Designing a nanobody against an immunity protein 63 domain

The target was an immunity protein 63 domain-containing protein from Bacillales: MINLQERLDRAAKINDLIKYIGEIDKNRYKPLLHSKNEEDTFTQGYFIFAENGLLYFIDSYTRKAIRPIDSARYQRDHYFSHGGNMWWLVQSFAQFIMTGKEGQLRDYKEIWGFDYETTMLVREKAKQIGFISSVDYPHHLYMNPEKRVSKIH

The starting binder was a 125-residue nanobody: QVQLVESGGGVVQPGRSLRLSCAASGSILGILTMGWYRQAPGKQRELVASIYIYSTSTNYADSVKGRFTISRDNSKNTMYLQMNSLKPEDTAVYYCYALNINIYDDRYLGPEKYWGQGTQVTVSS

Predicted complex (target, then binder):
């Protein structure tokens, strides 16, 4: 009983994060996060609970309602509009919504193609809503990519 | 199916306050947006305020910003409109409104709209 209200609150927080990412995202080729309020509810991917109490992710590009937890591999491979790294993020969001378990945000280039500063803005928002830990961002992820040295041979 | 029941309308003097309530029942988990519209005599129905269920956002018409506050009590599935500093121009029938998601099988079918019956608010000397 208490878990339903907590889950609704966390879903709202995650959907706010998705909307925020879409507002600062200059890369319009990633529909999960594509939205500029063309319509109030259906211009980006987001999470909702259906009448049966199950959590769904609405993929705005494919127009499919996908079970992010316990989904068949076929649904992931054919209903979700993005690749596996974005699917991993969607699953992390879903676990946070359902259980409150903190997630992780992977390398910004791997997921969204964001530059370093934009990645930090997204991470700050994720910390504010409790999705990721406020203390643990590995130092090497803050390094300027140009300073990484290819080794040798 | 969602049912919406408004209450709290009435006649008040300018400068006073009213609080409208809208209780939602039925298939409430699928509600995406709730809000209030109003219609004055001879005018078109206009949005007053809305609250998004799966977001922390709210929206207000310019004419009511700073005077009206929309809120929701999720434990009671009830939405409120606190109307302060009422003006004669706020006289209208106020309608509760909900937008509910509709999923059949694995397809999103678009939202369904639901309206309450309306409650009269009259601001006069």
């Amino acid at each position: 009983m208490i878990n339903l209200q907590e889950r609704l609150d966390r879903a709202a927080k995650i959907n706010d994060l998705i909307k925020y990412i879409g507002e600062i995202d200059k890369n319009r080729y990633k529909p999960l996060l594509h939205s500029k309020n063309e319509e109030d509810t259906f211009t980006q991917g987001y999470f909702i609970f259906a009448e049966n109490g199950l959590l769904y992710f609405i993929d705005s590009y494919t127009r499919k309602a996908i079970r992010p937890i316990d989904s068949a591999r076929y649904q992931r491979d054919h209903y979700f509009s993005h690749g596996g790294n974005m699917w991993w993020l969607v699953q992390s969001f879903a676990q946070f919504i359902m259980t409150g378990k903190e997630g992780q945000l992977r390398d910004y280039k791997e997921i969204w193609g964001f530059d370093y500063e934009t990645t930090m803005l997204v991470r700050e928002k994720a910390k504010q809503i409790g999705f990721i830990s406020s203390v643990d961002y590995p130092h090497h992820l803050y390094m300027n990519p140009e300073k990484r040295v290819s080794k040798i041979h | 199916q969602v049912q919406l029941v408004e209450s709290g309308g009435g006649v008040v003097q300018p400068g006073r306050s009213l609080r409208l309530s809208c209780a939602a029942s039925g298939s409430i988990l699928g509600i995406l947006t709730m809000g209030w519209y109003r219609q004055a005599p001879g005018k078109q129905r206009e949005l007053v305020a809305s609250i998004y269920i799966y977001s922390t956002s709210t929206n207000y018409a310019d004419s009511v910003k700073g005077r009206f506050t929309i809120s929701r009590d999720n434990s009671k599935n009830t939405m409120y409109l606190q109307m302060n500093s009422l003006k004669p121009e706020d006289t209208a029938v106020y309608y509760c409104y909900a937008l509910n998601i509709n999923i059949y099988d694995d397809r999103y079918l678009g939202p369904e709209k639901y309206w309450g019956q309306g409650t009269q608010v009259t601001v006069s000397s």

The site combined a helical stretch of the target, from L4 to D16, with strands carrying I48, F49, Y56, I58 and A65 and loops carrying F42, E51 and R67. The binder's CDR2 lay against the helix, its CDR3 against the strands, and its CDR1 near L4, F42 and E51. Numbering runs sequentially along each chain, not by an antibody scheme, and all substitutions are in the binder. Every structure and outcome was computed, with no experimental confirmation.

Design 1. With T56V+I103E, predicted binding suffered. The binder's T56 had hydrogen-bonded to the target's D16, and I103 had rested against its A65. Valine lacks threonine's hydroxyl, and glutamate brought charge to a nonpolar contact. Either could have hurt, but no reliable pose emerged to show which.

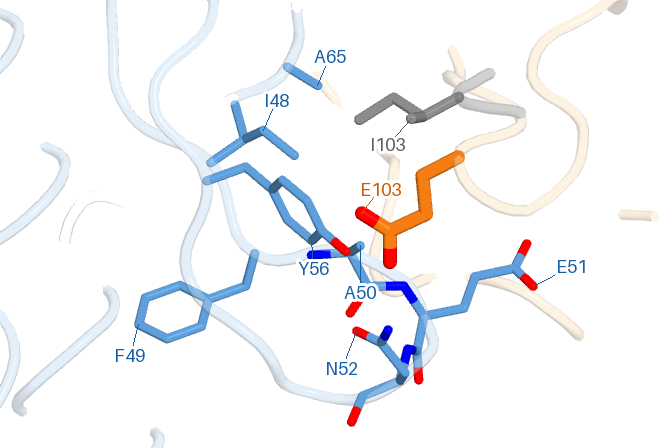
I103E on the earlier pose near the target's I48, A50, Y56 and A65, with the old side chain gray, the new one orange and target residues blue. In every panel, a dashed line is a polar contact in that particular model; the text goes by what most predictions agree on, which may be fewer bonds.

Design 2. I101G+R107P was predicted to reduce affinity and left the pose uncertain. Glycine removed the CDR3 side chain that had leaned on the target's I48 and I58. Proline removed a positive charge near the target's K64, but any relief may have been outweighed by lost packing or an altered loop shape.

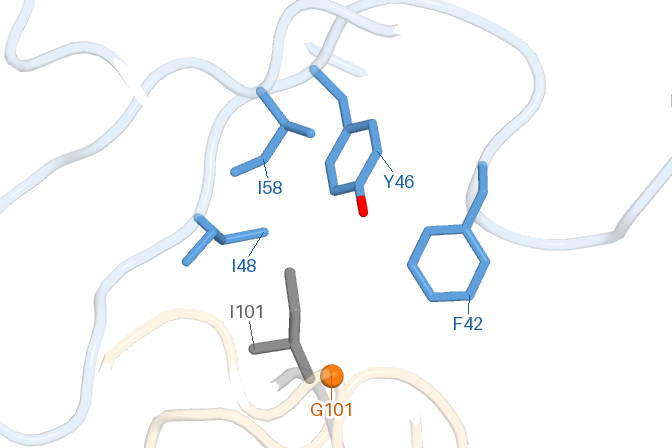
I101G on the earlier pose, with the target's F42, Y46, I48 and I58.

Design 3. Carrying L32M, the binder improved in predicted binding and became the current lead. In CDR1, leucine had touched the target's T41 and F42, whereas methionine touched only F42. The contacts did not explain the gain, though a flexible, unbranched chain may have fitted better there.

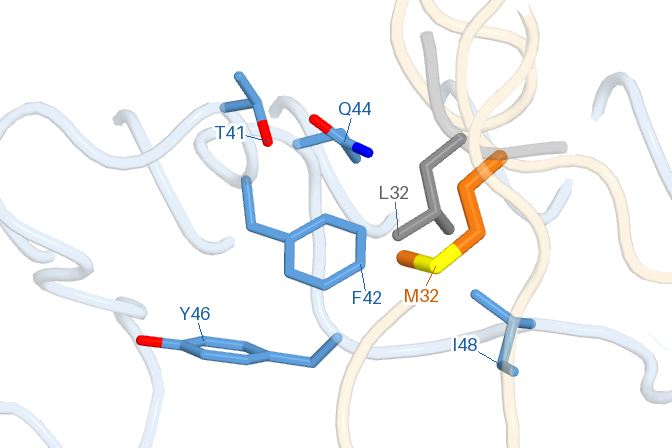
L32M beside the target's T41, F42 and Y46.

Design 4. Y54W probably lowered affinity sharply, according to the prediction. The binder's Y54 had nestled against the target's L8, A11 and I48, with hydrogen bonds to N15 and the backbone of F49. Tryptophan gave no dependable pose, suggesting that a larger ring without the hydroxyl could not fill the same role.

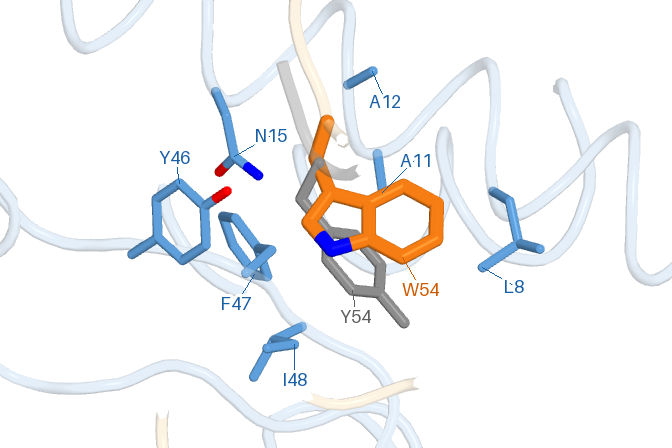
Y54W among the target's L8, A11, N15 and I48.

Design 5. For D106Y+Y108T, the predicted outcome was a large loss of affinity, with no settled pose. The binder's D106 had formed a salt bridge with the target's R67, and Y108 had covered its F42, I58 and R63. The pair gave up both a charge and a broad ring contact in CDR3, and their effects could not be separated.

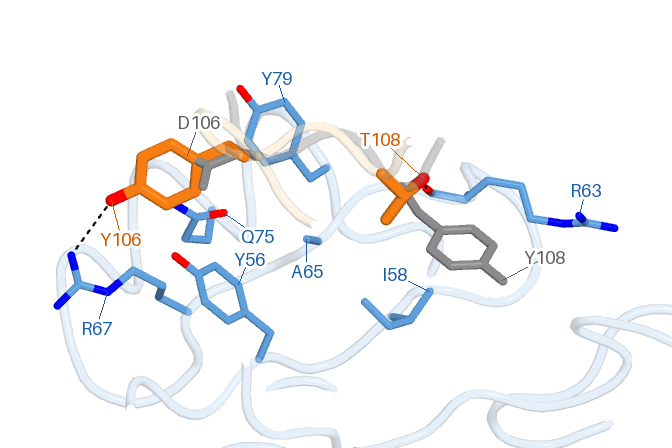
D106Y+Y108T with the target's I58, R63, R67 and Y79.

Design 6. With L29I+S57Q, predicted binding suffered badly and the binder could not be placed reliably. Its L29 had fitted against the target's L4, A50 and E51, while S57 only grazed K19. Isoleucine branches closer to the backbone and may have spoiled that fit, although the glutamine could also have been responsible.

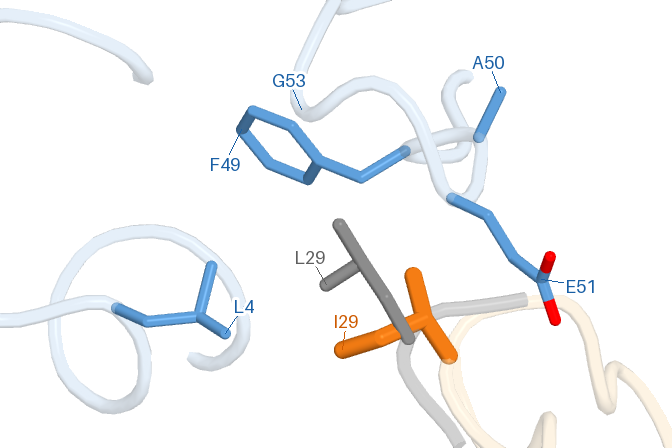
L29I near the target's L4, F49, A50 and E51.

Design 7. I101D+D106G reduced predicted affinity. The binder's D101 stayed against the target's I48 and gained a hydrogen bond to Y46, but G106 lost the salt bridge to R67 and the backbone bond to A65. Elsewhere, the binder's G30 gained a backbone bond to the target's F49, while Y108 left the target's F42. The new bonds apparently did not repay those losses or the cost of putting charge beside I48.

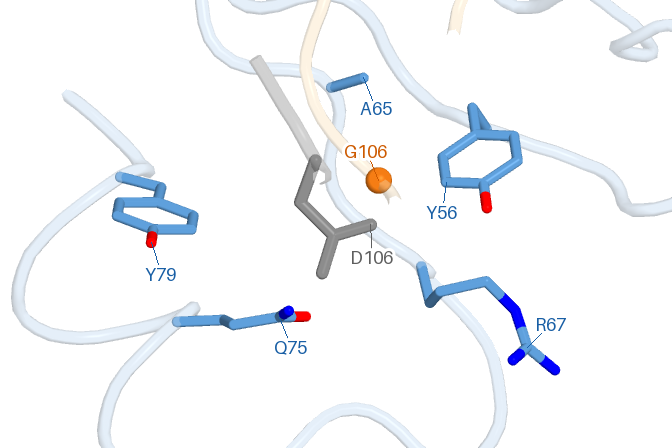
D106G with the target's Y56, A65, R67 and Y79.

Design 8. Carrying S55D, the binder was greatly impaired in predicted binding. Serine in CDR2 had hydrogen-bonded to the target's D16. Aspartate would set one negative charge beside another, so repulsion was a likely cause, though there was no trustworthy pose to confirm it.

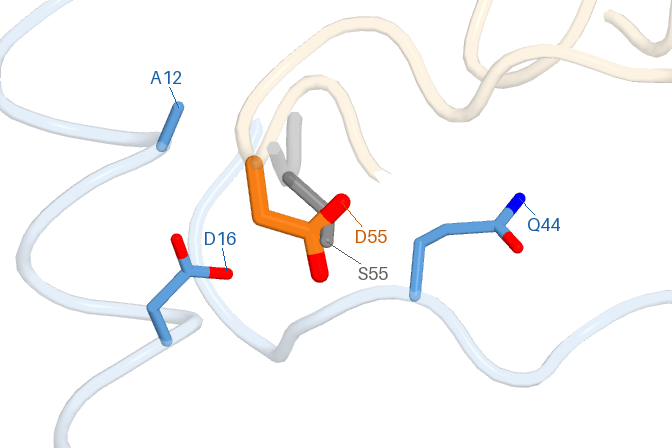
S55D on the earlier pose, near the target's A12, D16 and Q44.

Design 9. S55F+Y108L was predicted to boost affinity greatly and joined L32M in the current lead. The binder's F55 traded the hydrogen bond to D16 for packing against the target's N15, K19 and Q44, while L108 kept only the contact with I58. The binder's M32 and I103 also reached the target's I48 and A50, respectively. Broader packing plausibly helped, but neither substitution was tested alone.

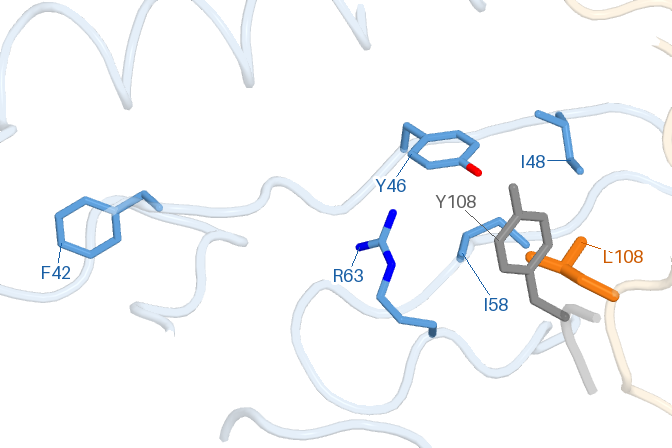
Y108L with the target's F42, I48, I58 and R63.

Design 10. For Y54K+L108I, the prediction was a steep loss of affinity and no convincing pose. Lysine replaced the ring lodged among the target's L8, A11, I48 and F49, a poor setting for a charge. Isoleucine reshaped the side chain that had met the target's I58, and may have contributed.

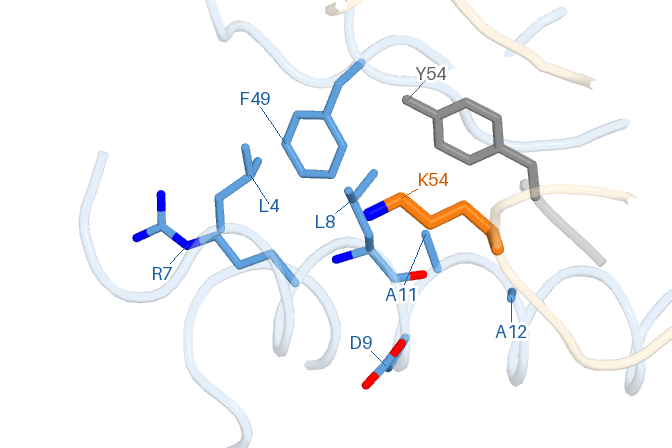
Y54K on the earlier pose, near the target's L4, L8, A11 and F49.

Design 11. With Y54K+T56N, predicted binding again suffered heavily, without a reliable pose. The binder's T56 had fitted against the target's A12 and D16 and hydrogen-bonded to the latter. Asparagine can also donate hydrogen bonds, but its own effect could not be judged alongside the loss of Y54.

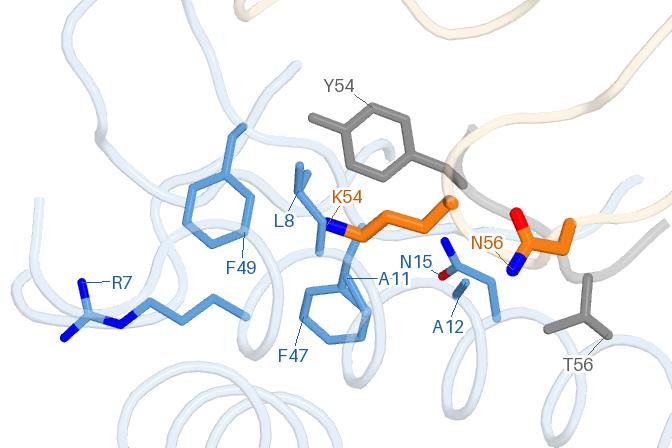
Y54K+T56N on the earlier pose, with the target's L8, A11, A12 and N15.

Design 12. Y54D alone reduced predicted affinity severely and left the pose unresolved. Aspartate is short and charged, and could hardly cover the target's L8, A11 and I48 or reach the backbone of F49. Together with the tryptophan and lysine results, this suggested a need for tyrosine's particular shape and hydroxyl.

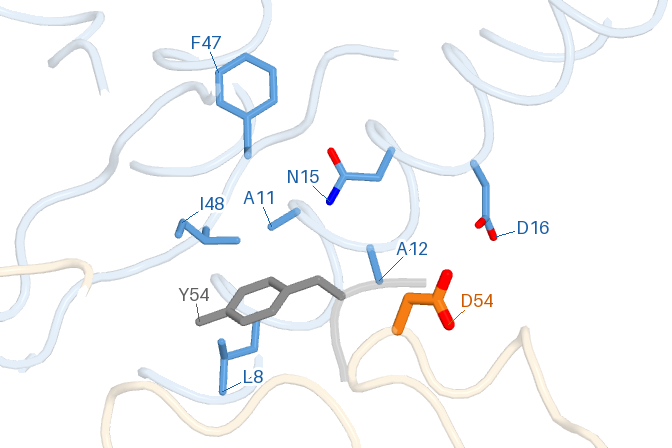
Y54D on the earlier pose, near the target's L8, A11, N15 and I48.

Design 13. Carrying F55I+N102R, the binder was essentially unchanged in predicted binding, and the current lead stayed. Its I55 only brushed the target's A12, N15 and D16, while R102 lay against E51 as asparagine had, without a salt bridge. The ring at 55 thus seemed replaceable, unless the arginine masked a loss.

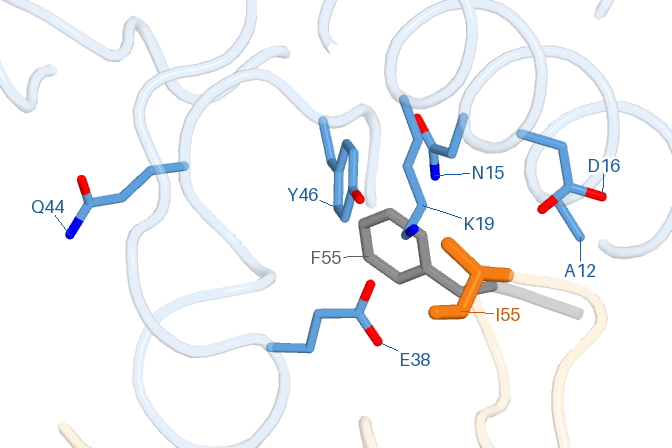
F55I with the target's A12, N15, D16, K19 and Q44.

Design 14. Y54D+I103E was predicted to lower affinity drastically, and the binder adopted a different pose. Its D54 retained only the contact with the target's L8. Where I103 had spanned the target's I48, A50, Y56 and A65, glutamate merely skimmed N52 and R67. Both nonpolar patches appeared ill suited to acids, though Y54D alone had already caused a large predicted loss.

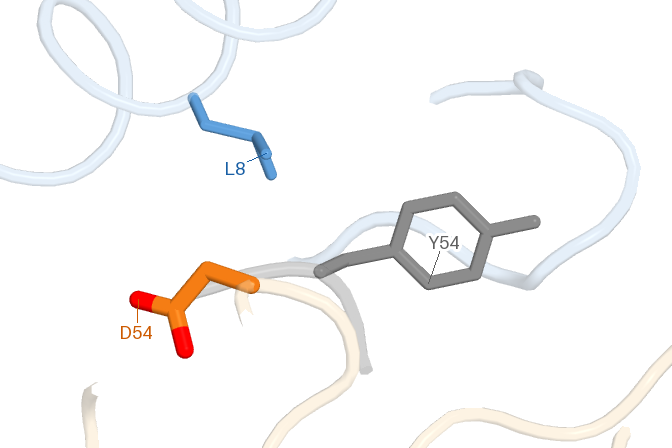
Y54D beside the target's L8, with the old binder laid onto the new pose.

Design 15. For L29N+D106Y, the predicted outcome was a major loss of affinity, with no firm pose. Asparagine put a polar group where leucine had met the target's L4. Tyrosine replaced an aspartate hydrogen-bonded to the target's Q75 and may have been too bulky. As in design 5, it was not tested alone.

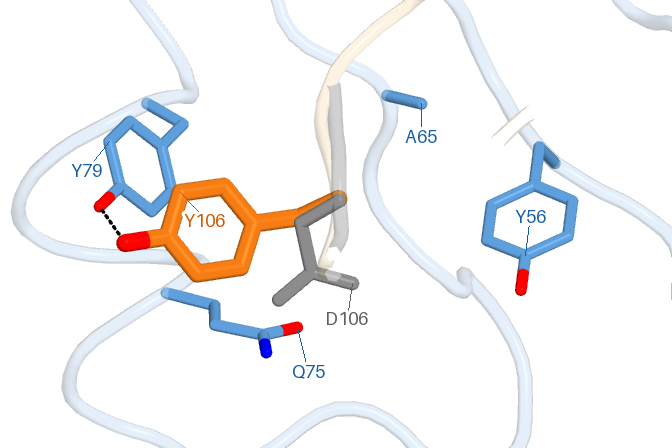
D106Y with the target's Y56, A65, Q75 and Y79.

Design 16. With D106G+L108Y, predicted binding improved, and this became the current lead. The binder's G106 lost its bonds to the target's A65 and Q75, but the restored Y108 spread across I58, R63 and K64. The binder's G30 again gained a backbone bond to the target's F49. The ring may have more than repaid the missing aspartate, and its return suggested that F55 had driven the gain in design 9.

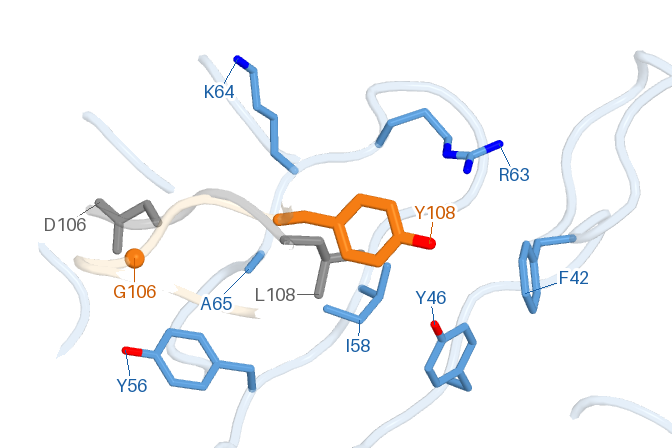
D106G+L108Y with the target's Y56, I58, R63, K64 and A65.

Design 17. M32L strongly reduced predicted affinity. Methionine had rested on the target's Y46, whereas leucine met F42 instead, and the binder's I103 lost the target's I58. Other contacts were gained, so these shifts hardly explained the size of the drop. The preference for methionine nevertheless agreed with design 3.

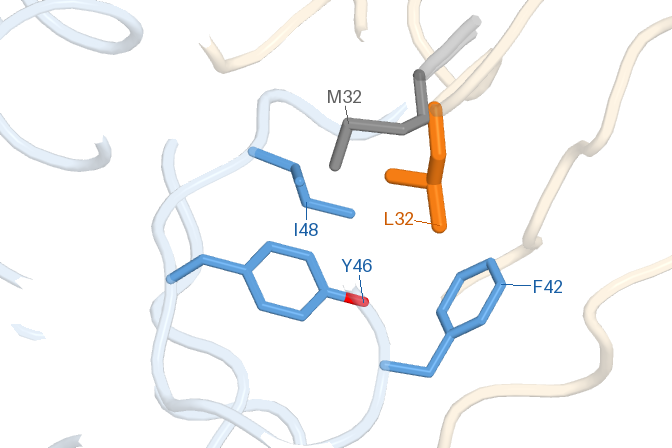
M32L beside the target's F42, Y46 and I48.

Design 18. Carrying N100R+G106D, the binder improved in predicted binding and became the current lead. Its N100 had scarcely reached the target's E51, but arginine formed a salt bridge with it. The restored D106 paired with the target's R67 and hydrogen-bonded to Y56 and Q75. In CDR1, S27 gained a hydrogen bond to the target's E51 and L29 reached its F49 and A50, while G30 lost its backbone bond. Complementary charges probably helped, though the credit could not be divided.

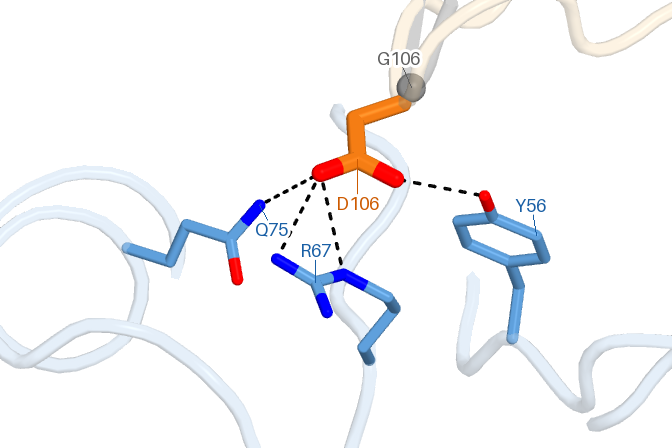
G106D with the target's Y56, R67 and Q75.

Design 18 was the best overall, with a confidently modelled interface and far better predicted binding than the start. Its net substitutions were L32M+S55F+N100R: QVQLVESGGGVVQPGRSLRLSCAASGSILGIMTMGWYRQAPGKQRELVASIYIYFTSTNYADSVKGRFTISRDNSKNTMYLQMNSLKPEDTAVYYCYALRINIYDDRYLGPEKYWGQGTQVTVSS

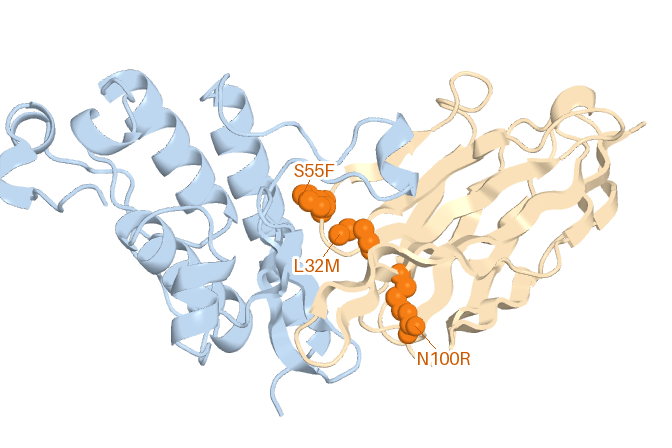
The final complex, with the target pale blue, the binder pale orange and side chains that differ from the start as orange spheres.

The predictions favor a nonpolar core flanked by matched polar contacts. The clearest preferences are for tyrosine at binder position 54, among the target's L8, A11, I48 and F49, and methionine at 32, beside its F42 and Y46. With less certainty, since these positions were changed only in pairs, they favor leucine at 29, threonine at 56 facing the target's D16, isoleucines at 101 and 103 over its strands, and tyrosine at 108 against its I58 and R63. Phenylalanine or isoleucine appears to suit 55. Arginine at 100 and aspartate at 106 match the target's E51 and R67, although glycine at 106 can be tolerated.

The predictions argue against replacing Y54, returning to leucine at 32, or placing an acid at 55 beside the target's D16. More tentatively, they also disfavor acids at 101 and 103 and a bulky ring at 106.